# Editing a nanobody against a DUF3221 domain-containing protein

The target is a DUF3221 domain-containing protein from Bacillales: MIENKKSKGINKRKIALVGFILLSTVIFLYKYNVKTSYFGVIEVKDLKQVNKEYIVTVEGDFGEKKSVFNQDDYLQIVEDEETREGNITEIWNRLSENKSFHVLLNSYDNRNQFKLEKVYID

The starting nanobody, numbered sequentially along its chain, is: EVQLLESGGGEVQPGGSLRLSCAASGFTISDYYMHWYRQAPGKQREWVSTILPRGEIIYAESVKGRFTISRDNAKNTLYLQMSSLRAEDTAVYYCARTNYRSPKDPVWGQGTLVTVKP

The two are predicted to dock like this:
Amino acid sequence: MIENKKSKGINKRKIALVGFILLSTVIFLYKYNVKTSYFGVIEVKDLKQVNKEYIVTVEGDFGEKKSVFNQDDYLQIVEDEETREGNITEIWNRLSENKSFHVLLNSYDNRNQFKLEKVYID
Amino acid sequence: EVQLLESGGGEVQPGGSLRLSCAASGFTISDYYMHWYRQAPGKQREWVSTILPRGEIIYAESVKGRFTISRDNAKNTLYLQMSSLRAEDTAVYYCARTNYRSPKDPVWGQGTLVTVKP
């Protein structure tokens, strides 16, 4: 008697909670992936390899930022206006300190990530 | 003297279209990276689109499918065809030149104002 009403009320609360979690997750994932893309010139300030990580420190009008690549990470490499996907190791020796490059870069402010997406190599 | 002169800005209703022009003098635009940027009041300058010397075209995600960059090399003029305009497109639009050999030496135009109003 009273159990059926209470059980039905508990089920509605569980359904509402699941709906709230799903909506909150969708909102979080949307905000997590918000990015601002910049095309511009950067100067390479530092190149560092630590274990499996390749760390490129760059400076542009946004200040100094680090982009981290693992051996399985790819970026777009543009040579003579031909774009290909490649590993950072393919151009590591060409990213000399104090050299400048045109780049397309993404800032994912909501997850504190900065990533070189495309590097133009001449 | 190297100069860039933008024109074609104005007021337009949402969903409308405008064509911006950037007349270049003192250099050949097909030899350089040519760009459109915009700056809304109180915001940082935002990259919009780029055309490379051999014709590669790149767009910011926010304008892809709505804006078209092009150039007329005979007139030495860069264009930005804007369609499906939205309120967030309201900004001063700038034309810019960079060189892959001297990327730190941009040349900027003075800008042209685009206002999207109902």

All structures and binding outcomes here are computed predictions, not assay measurements.

## Round 1: Thr98Gln

The binder's Thr98, in CDR3, packs against and hydrogen-bonds to target His102. What does Thr98Gln do to affinity for the target?

It lowers predicted affinity and is dropped. No reliable binding pose emerges. Glutamine can form hydrogen bonds, but it may be too long to replace threonine's.

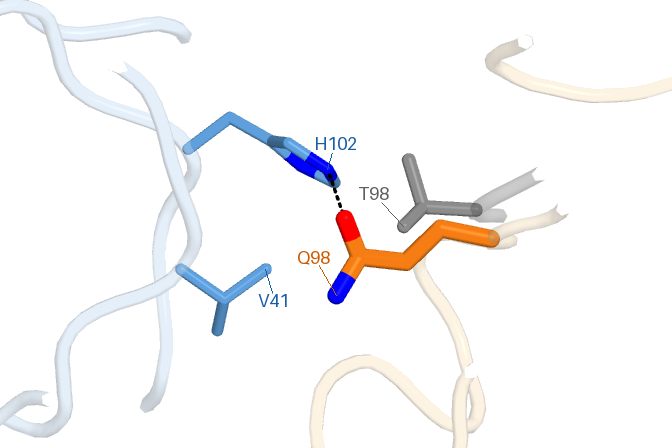
Thr98Gln near target Val41 and His102, with the old side chain gray, the new one orange and target residues blue. Throughout, dashed lines are the polar contacts of just the one model drawn; the text goes by what most predictions agree on, which may be fewer bonds.

## Round 2: Thr98Ala

Thr98Ala removes the hydroxyl from the same binder residue facing target His102. Is this harmful or helpful to the complex?

It is predicted to be harmful, so threonine stays. The pose is again uncertain. Together, the two edits suggest that this site needs a short hydrogen-bonding side chain.

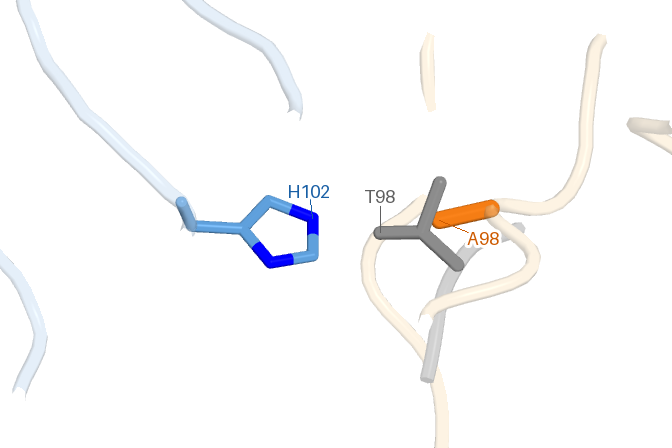
Thr98Ala beside target His102.

## Round 3: Ile58Val

The binder's Ile58, in CDR2, rests against target Phe39. Does Ile58Val undermine what the best design so far does well?

No, predicted binding keeps pace, though without a gain the edit is not kept. Valine, one carbon smaller, makes no lasting target contact, suggesting that isoleucine's contact contributes little.

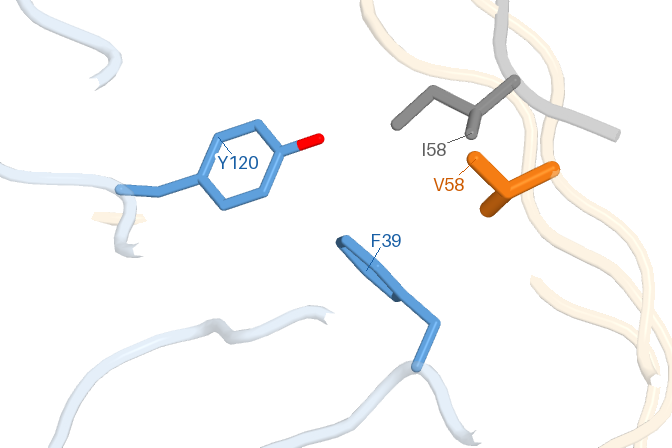
Ile58Val near target Phe39 and Tyr120.

## Round 4: Pro106Trp

The binder's Pro106, in CDR3, has no consistent contact with the target. What does Pro106Trp do to affinity?

It raises predicted affinity and is carried forward. Tryptophan reaches Val41 on a target strand, and its broad ring probably buries hydrophobic surface that proline leaves uncovered.

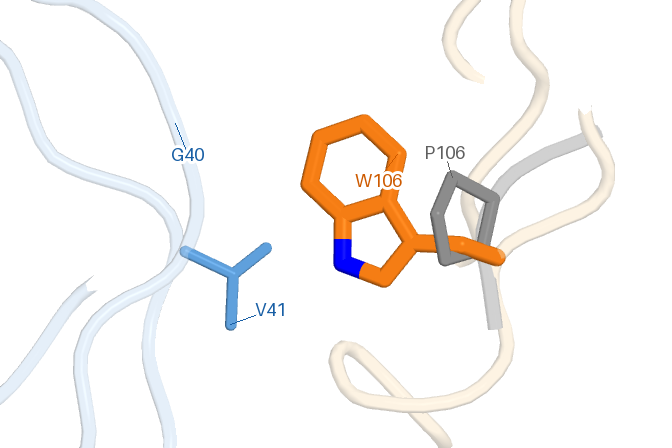
Pro106Trp near target Gly40 and Val41.

## Round 5: Ile58Phe

Ile58Phe puts an aromatic ring where the binder's isoleucine touches target Phe39. Does this harm or help the complex?

It is predicted to help, and Phe58 joins Trp106 in the best design so far. The ring contacts target Phe39 and Leu104, and binder Leu52 now meets Phe39 too.

Fuller hydrophobic packing seems to outweigh the losses: binder Tyr37's hydrogen bond to the target Phe39 backbone, binder Trp47's contact with target Leu104, and binder Lys104's salt bridge to target Glu43.

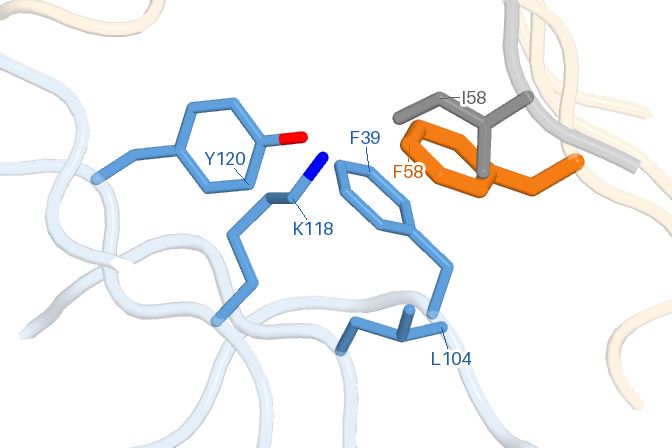
Ile58Phe among target Phe39, Leu104, Lys118 and Tyr120.

## Round 6: Glu56Leu

The binder's Glu56, in CDR2, forms a salt bridge with target Lys118. Does Glu56Leu undermine the best design so far?

Yes, predicted binding falls sharply, and glutamate stays. Leucine lies against target Glu81 and the binder shifts. Among other rearrangements, binder Arg54 trades its salt bridge with target Glu81 for a hydrogen bond to the target Asp80 backbone. The new contacts apparently cannot make up for the lost charge pairs.

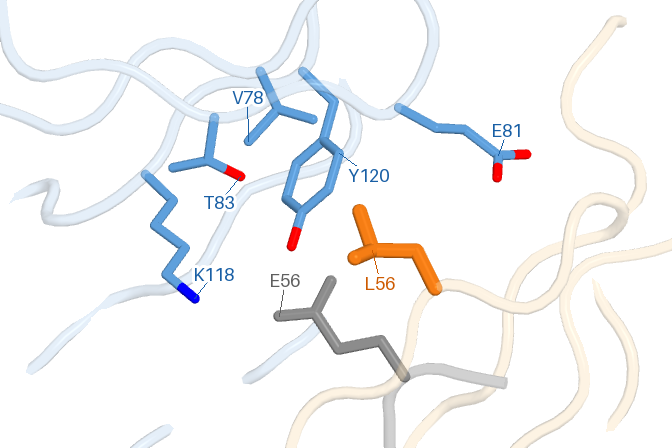
Glu56Leu near target Glu81, Lys118 and Tyr120.

## Round 7: Tyr33Phe

The binder's Tyr33, in CDR1, packs against target Phe39, His102 and Tyr120. What does Tyr33Phe do to affinity?

Predicted affinity holds steady, and tyrosine is retained. Phenylalanine touches the same residues, so the hydroxyl appears dispensable.

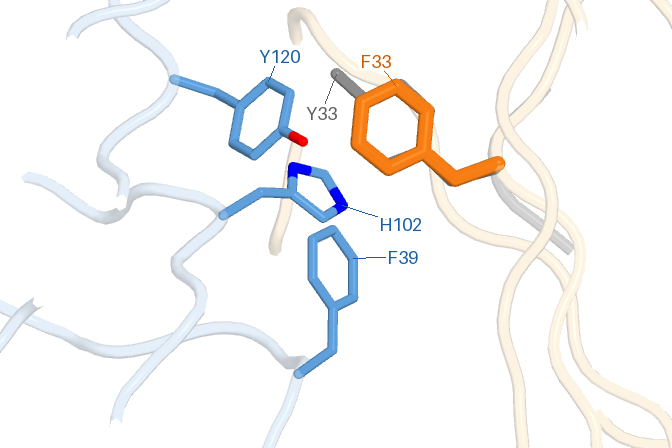
Tyr33Phe beside target Phe39, His102 and Tyr120.

## Round 8: Pro103Tyr

The binder's Pro103, in CDR3, nestles against target Val41, Ser100, Phe101 and His102. Is Pro103Tyr harmful or helpful?

It is predicted to be very harmful and is discarded. The variant cannot be placed on the target with confidence. Tyrosine may be too bulky here, and losing proline may also loosen the loop.

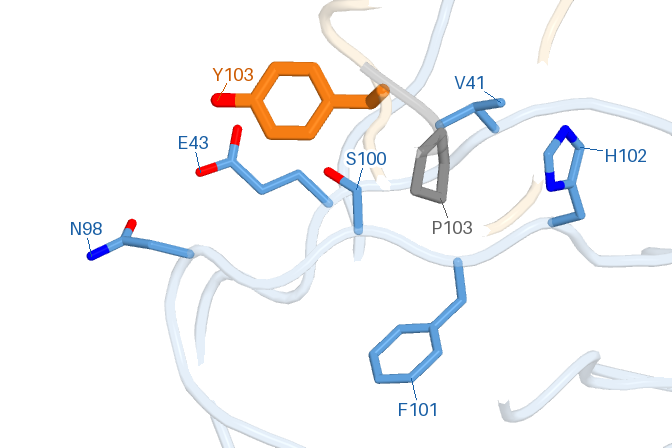
Pro103Tyr laid onto the earlier design's pose, near target Val41, Ser100, Phe101 and His102.

## Round 9: Tyr33Ala

Tyr33Ala removes the binder ring that touches target Phe39, His102 and Tyr120. Does it undermine the best design so far?

Yes, predicted binding weakens, so tyrosine stays. Alanine only grazes target His102, while binder Tyr100 moves from target Asp122 to His102. Since phenylalanine is tolerated, the ring is probably what matters at position 33.

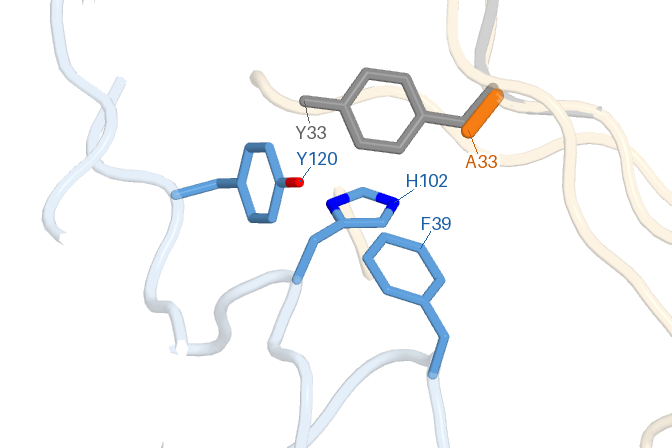
Tyr33Ala near target Phe39, His102 and Tyr120.

## Round 10: Phe58Arg

The binder's Phe58 lies against target Phe39 and Leu104. What does Phe58Arg do to affinity?

It lowers predicted affinity greatly and is rejected. With no dependable pose, any explanation is tentative, but arginine would bring a positive charge onto a hydrophobic patch near target Lys118.

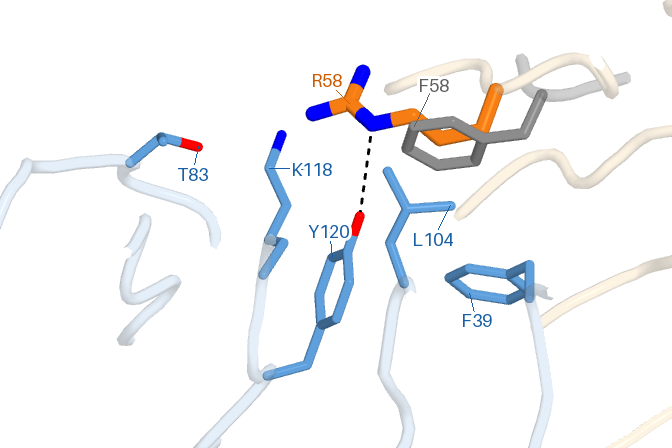
Phe58Arg near target Phe39, Leu104, Lys118 and Tyr120.

## Round 11: Pro103Ile

Pro103Ile puts a branched side chain where the binder's proline meets target Val41, Ser100, Phe101 and His102. Is it harmful or helpful to the complex?

The prediction is that it harms, and proline remains. Isoleucine keeps the same partners, so those contacts alone do not explain the drop. Binder Lys104 leaves target Ser100, and binder Phe58 replaces Tyr33 against target Tyr120. With the tyrosine result, this hints that proline's compact, rigid ring helps seat the binder.

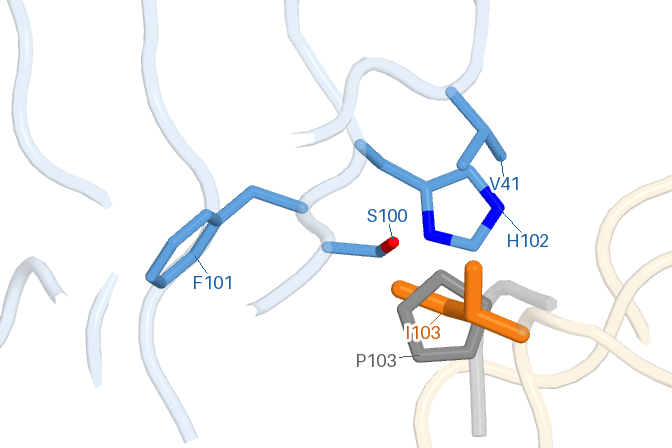
Pro103Ile beside target Val41, Ser100, Phe101 and His102.

## Round 12: Phe58Asp

Phe58Asp swaps the binder ring on target Phe39 and Leu104 for a short acid. Does it undermine the best design so far?

Yes, modelled binding is weaker, and phenylalanine stays. Aspartate gains a salt bridge with target Lys118 and a hydrogen bond to target Tyr120, but binder positions 33, 52 and 58 all lose contact with target Phe39. The favorable charge may explain why aspartate costs less than arginine, yet hydrophobic packing seems worth more.

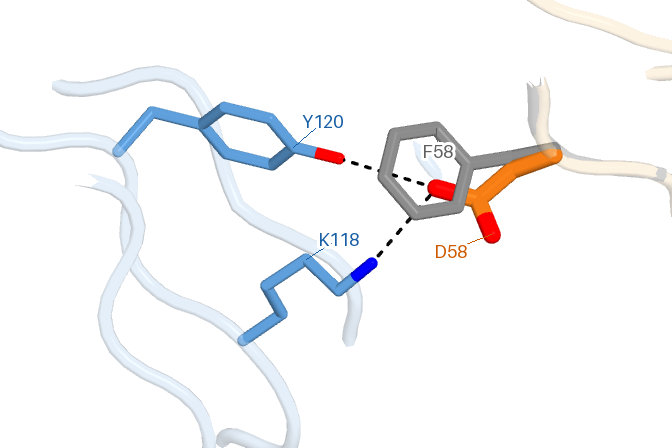
Phe58Asp near target Lys118 and Tyr120, with the old binder laid onto the new pose.

## Round 13: Lys104Phe

The binder's Lys104, in CDR3, leans on target Ser100. What does Lys104Phe do to affinity?

It lowers computed affinity steeply, so lysine is kept. Phenylalanine still touches target Ser100, and binder Leu52 loses target Phe39, which hardly explains so large a fall. A hydrophobic ring may suit this polar spot poorly.

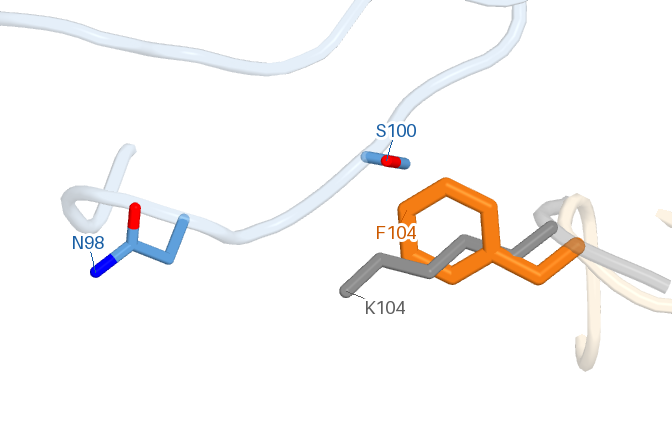
Lys104Phe near target Asn98 and Ser100.

## Round 14: Thr50Gln

The binder's Thr50, in CDR2, sits against target Phe39. Is Thr50Gln harmful or helpful?

It is predicted to do severe harm, and threonine stays. No trustworthy pose is found. The longer polar side chain may not fit among the binder residues crowded around target Phe39.

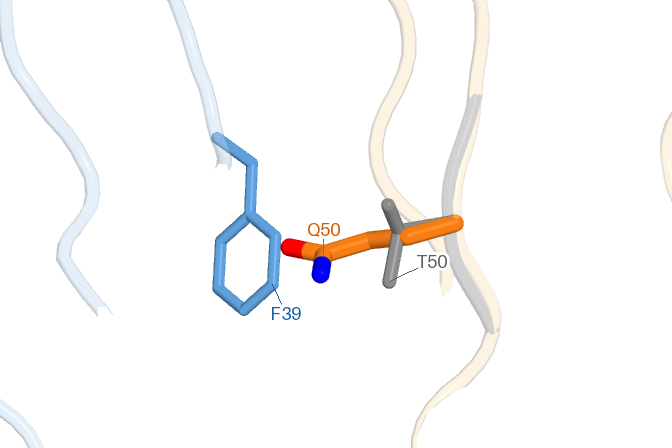
Thr50Gln laid onto the earlier design's pose, beside target Phe39.

## Round 15: Pro53Thr

The binder's Pro53, in CDR2, makes no stable target contact. Does Pro53Thr undermine the best design so far?

No, it builds on it, improving predicted binding, and is carried forward. Threonine hydrogen-bonds to Glu81 in a target loop. Binder Arg54 also bonds to that glutamate's backbone, and binder Tyr100 packs against it. Supplying a hydrogen-bond donor, which proline lacks, probably helps secure this acidic loop.

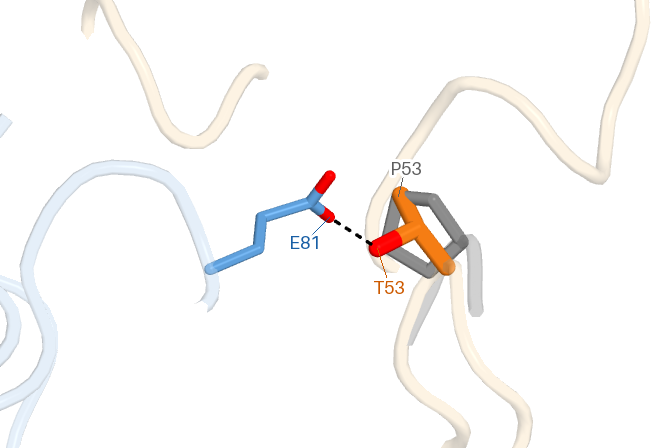
Pro53Thr beside target Glu81.

## Round 16: Tyr100Arg

The binder's Tyr100, in CDR3, touches target Glu81 and Asp122. What does Tyr100Arg do to affinity?

It raises predicted affinity and is kept. Arginine preserves the contact with target Glu81 and forms a salt bridge with target Asp122. Its positive charge likely suits these acidic neighbors better than a neutral ring does.

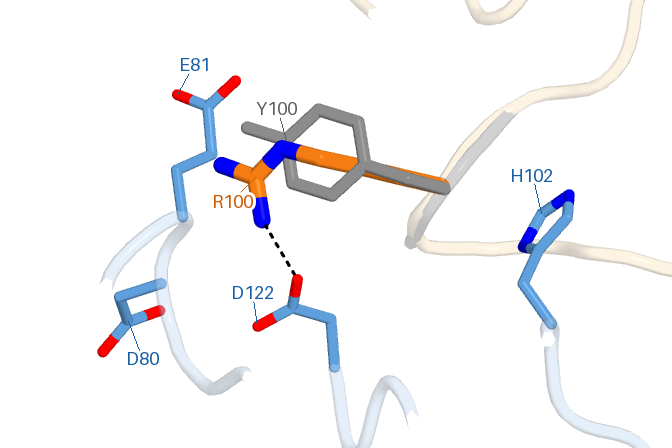
Tyr100Arg among target Asp80, Glu81, His102 and Asp122.

## What this target wants from a binder

The best design overall combines Pro53Thr, Ile58Phe, Tyr100Arg and Pro106Trp. It is predicted to bind far better than the start, with a confidently modelled interface.

Its sequence is: EVQLLESGGGEVQPGGSLRLSCAASGFTISDYYMHWYRQAPGKQREWVSTILTRGEIFYAESVKGRFTISRDNAKNTLYLQMSSLRAEDTAVYYCARTNRRSPKDWVWGQGTLVTVKP

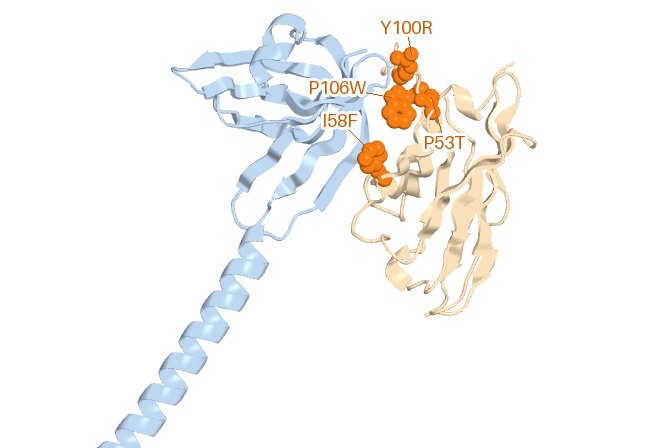
The final complex, with the target pale blue, the binder pale orange and side chains that differ from the start as orange spheres.

The predictions favor close packing on the target's strands, centered on Phe39, which binder Tyr33, His35, Trp47, Thr50, Leu52 and Phe58 surround. Aromatic rings suit binder positions 33 and 58, and compact threonine suits 50. In CDR3, the preferred residues are Thr98 bonding to target His102, Pro103 fitting against the strands, Lys104 beside target Ser100, and Trp106 covering target Val41.

Around that core, the predictions favor complementary polar groups: a hydrogen-bond donor at binder position 53 for target Glu81, an acid at 56 for target Lys118, and a positive charge at 100 for target Asp122.

They disfavor either charge at binder position 58, loss of the ring at 33, glutamine at 50, replacement of Thr98 or Pro103, and hydrophobic substitutes for Glu56 or Lys104.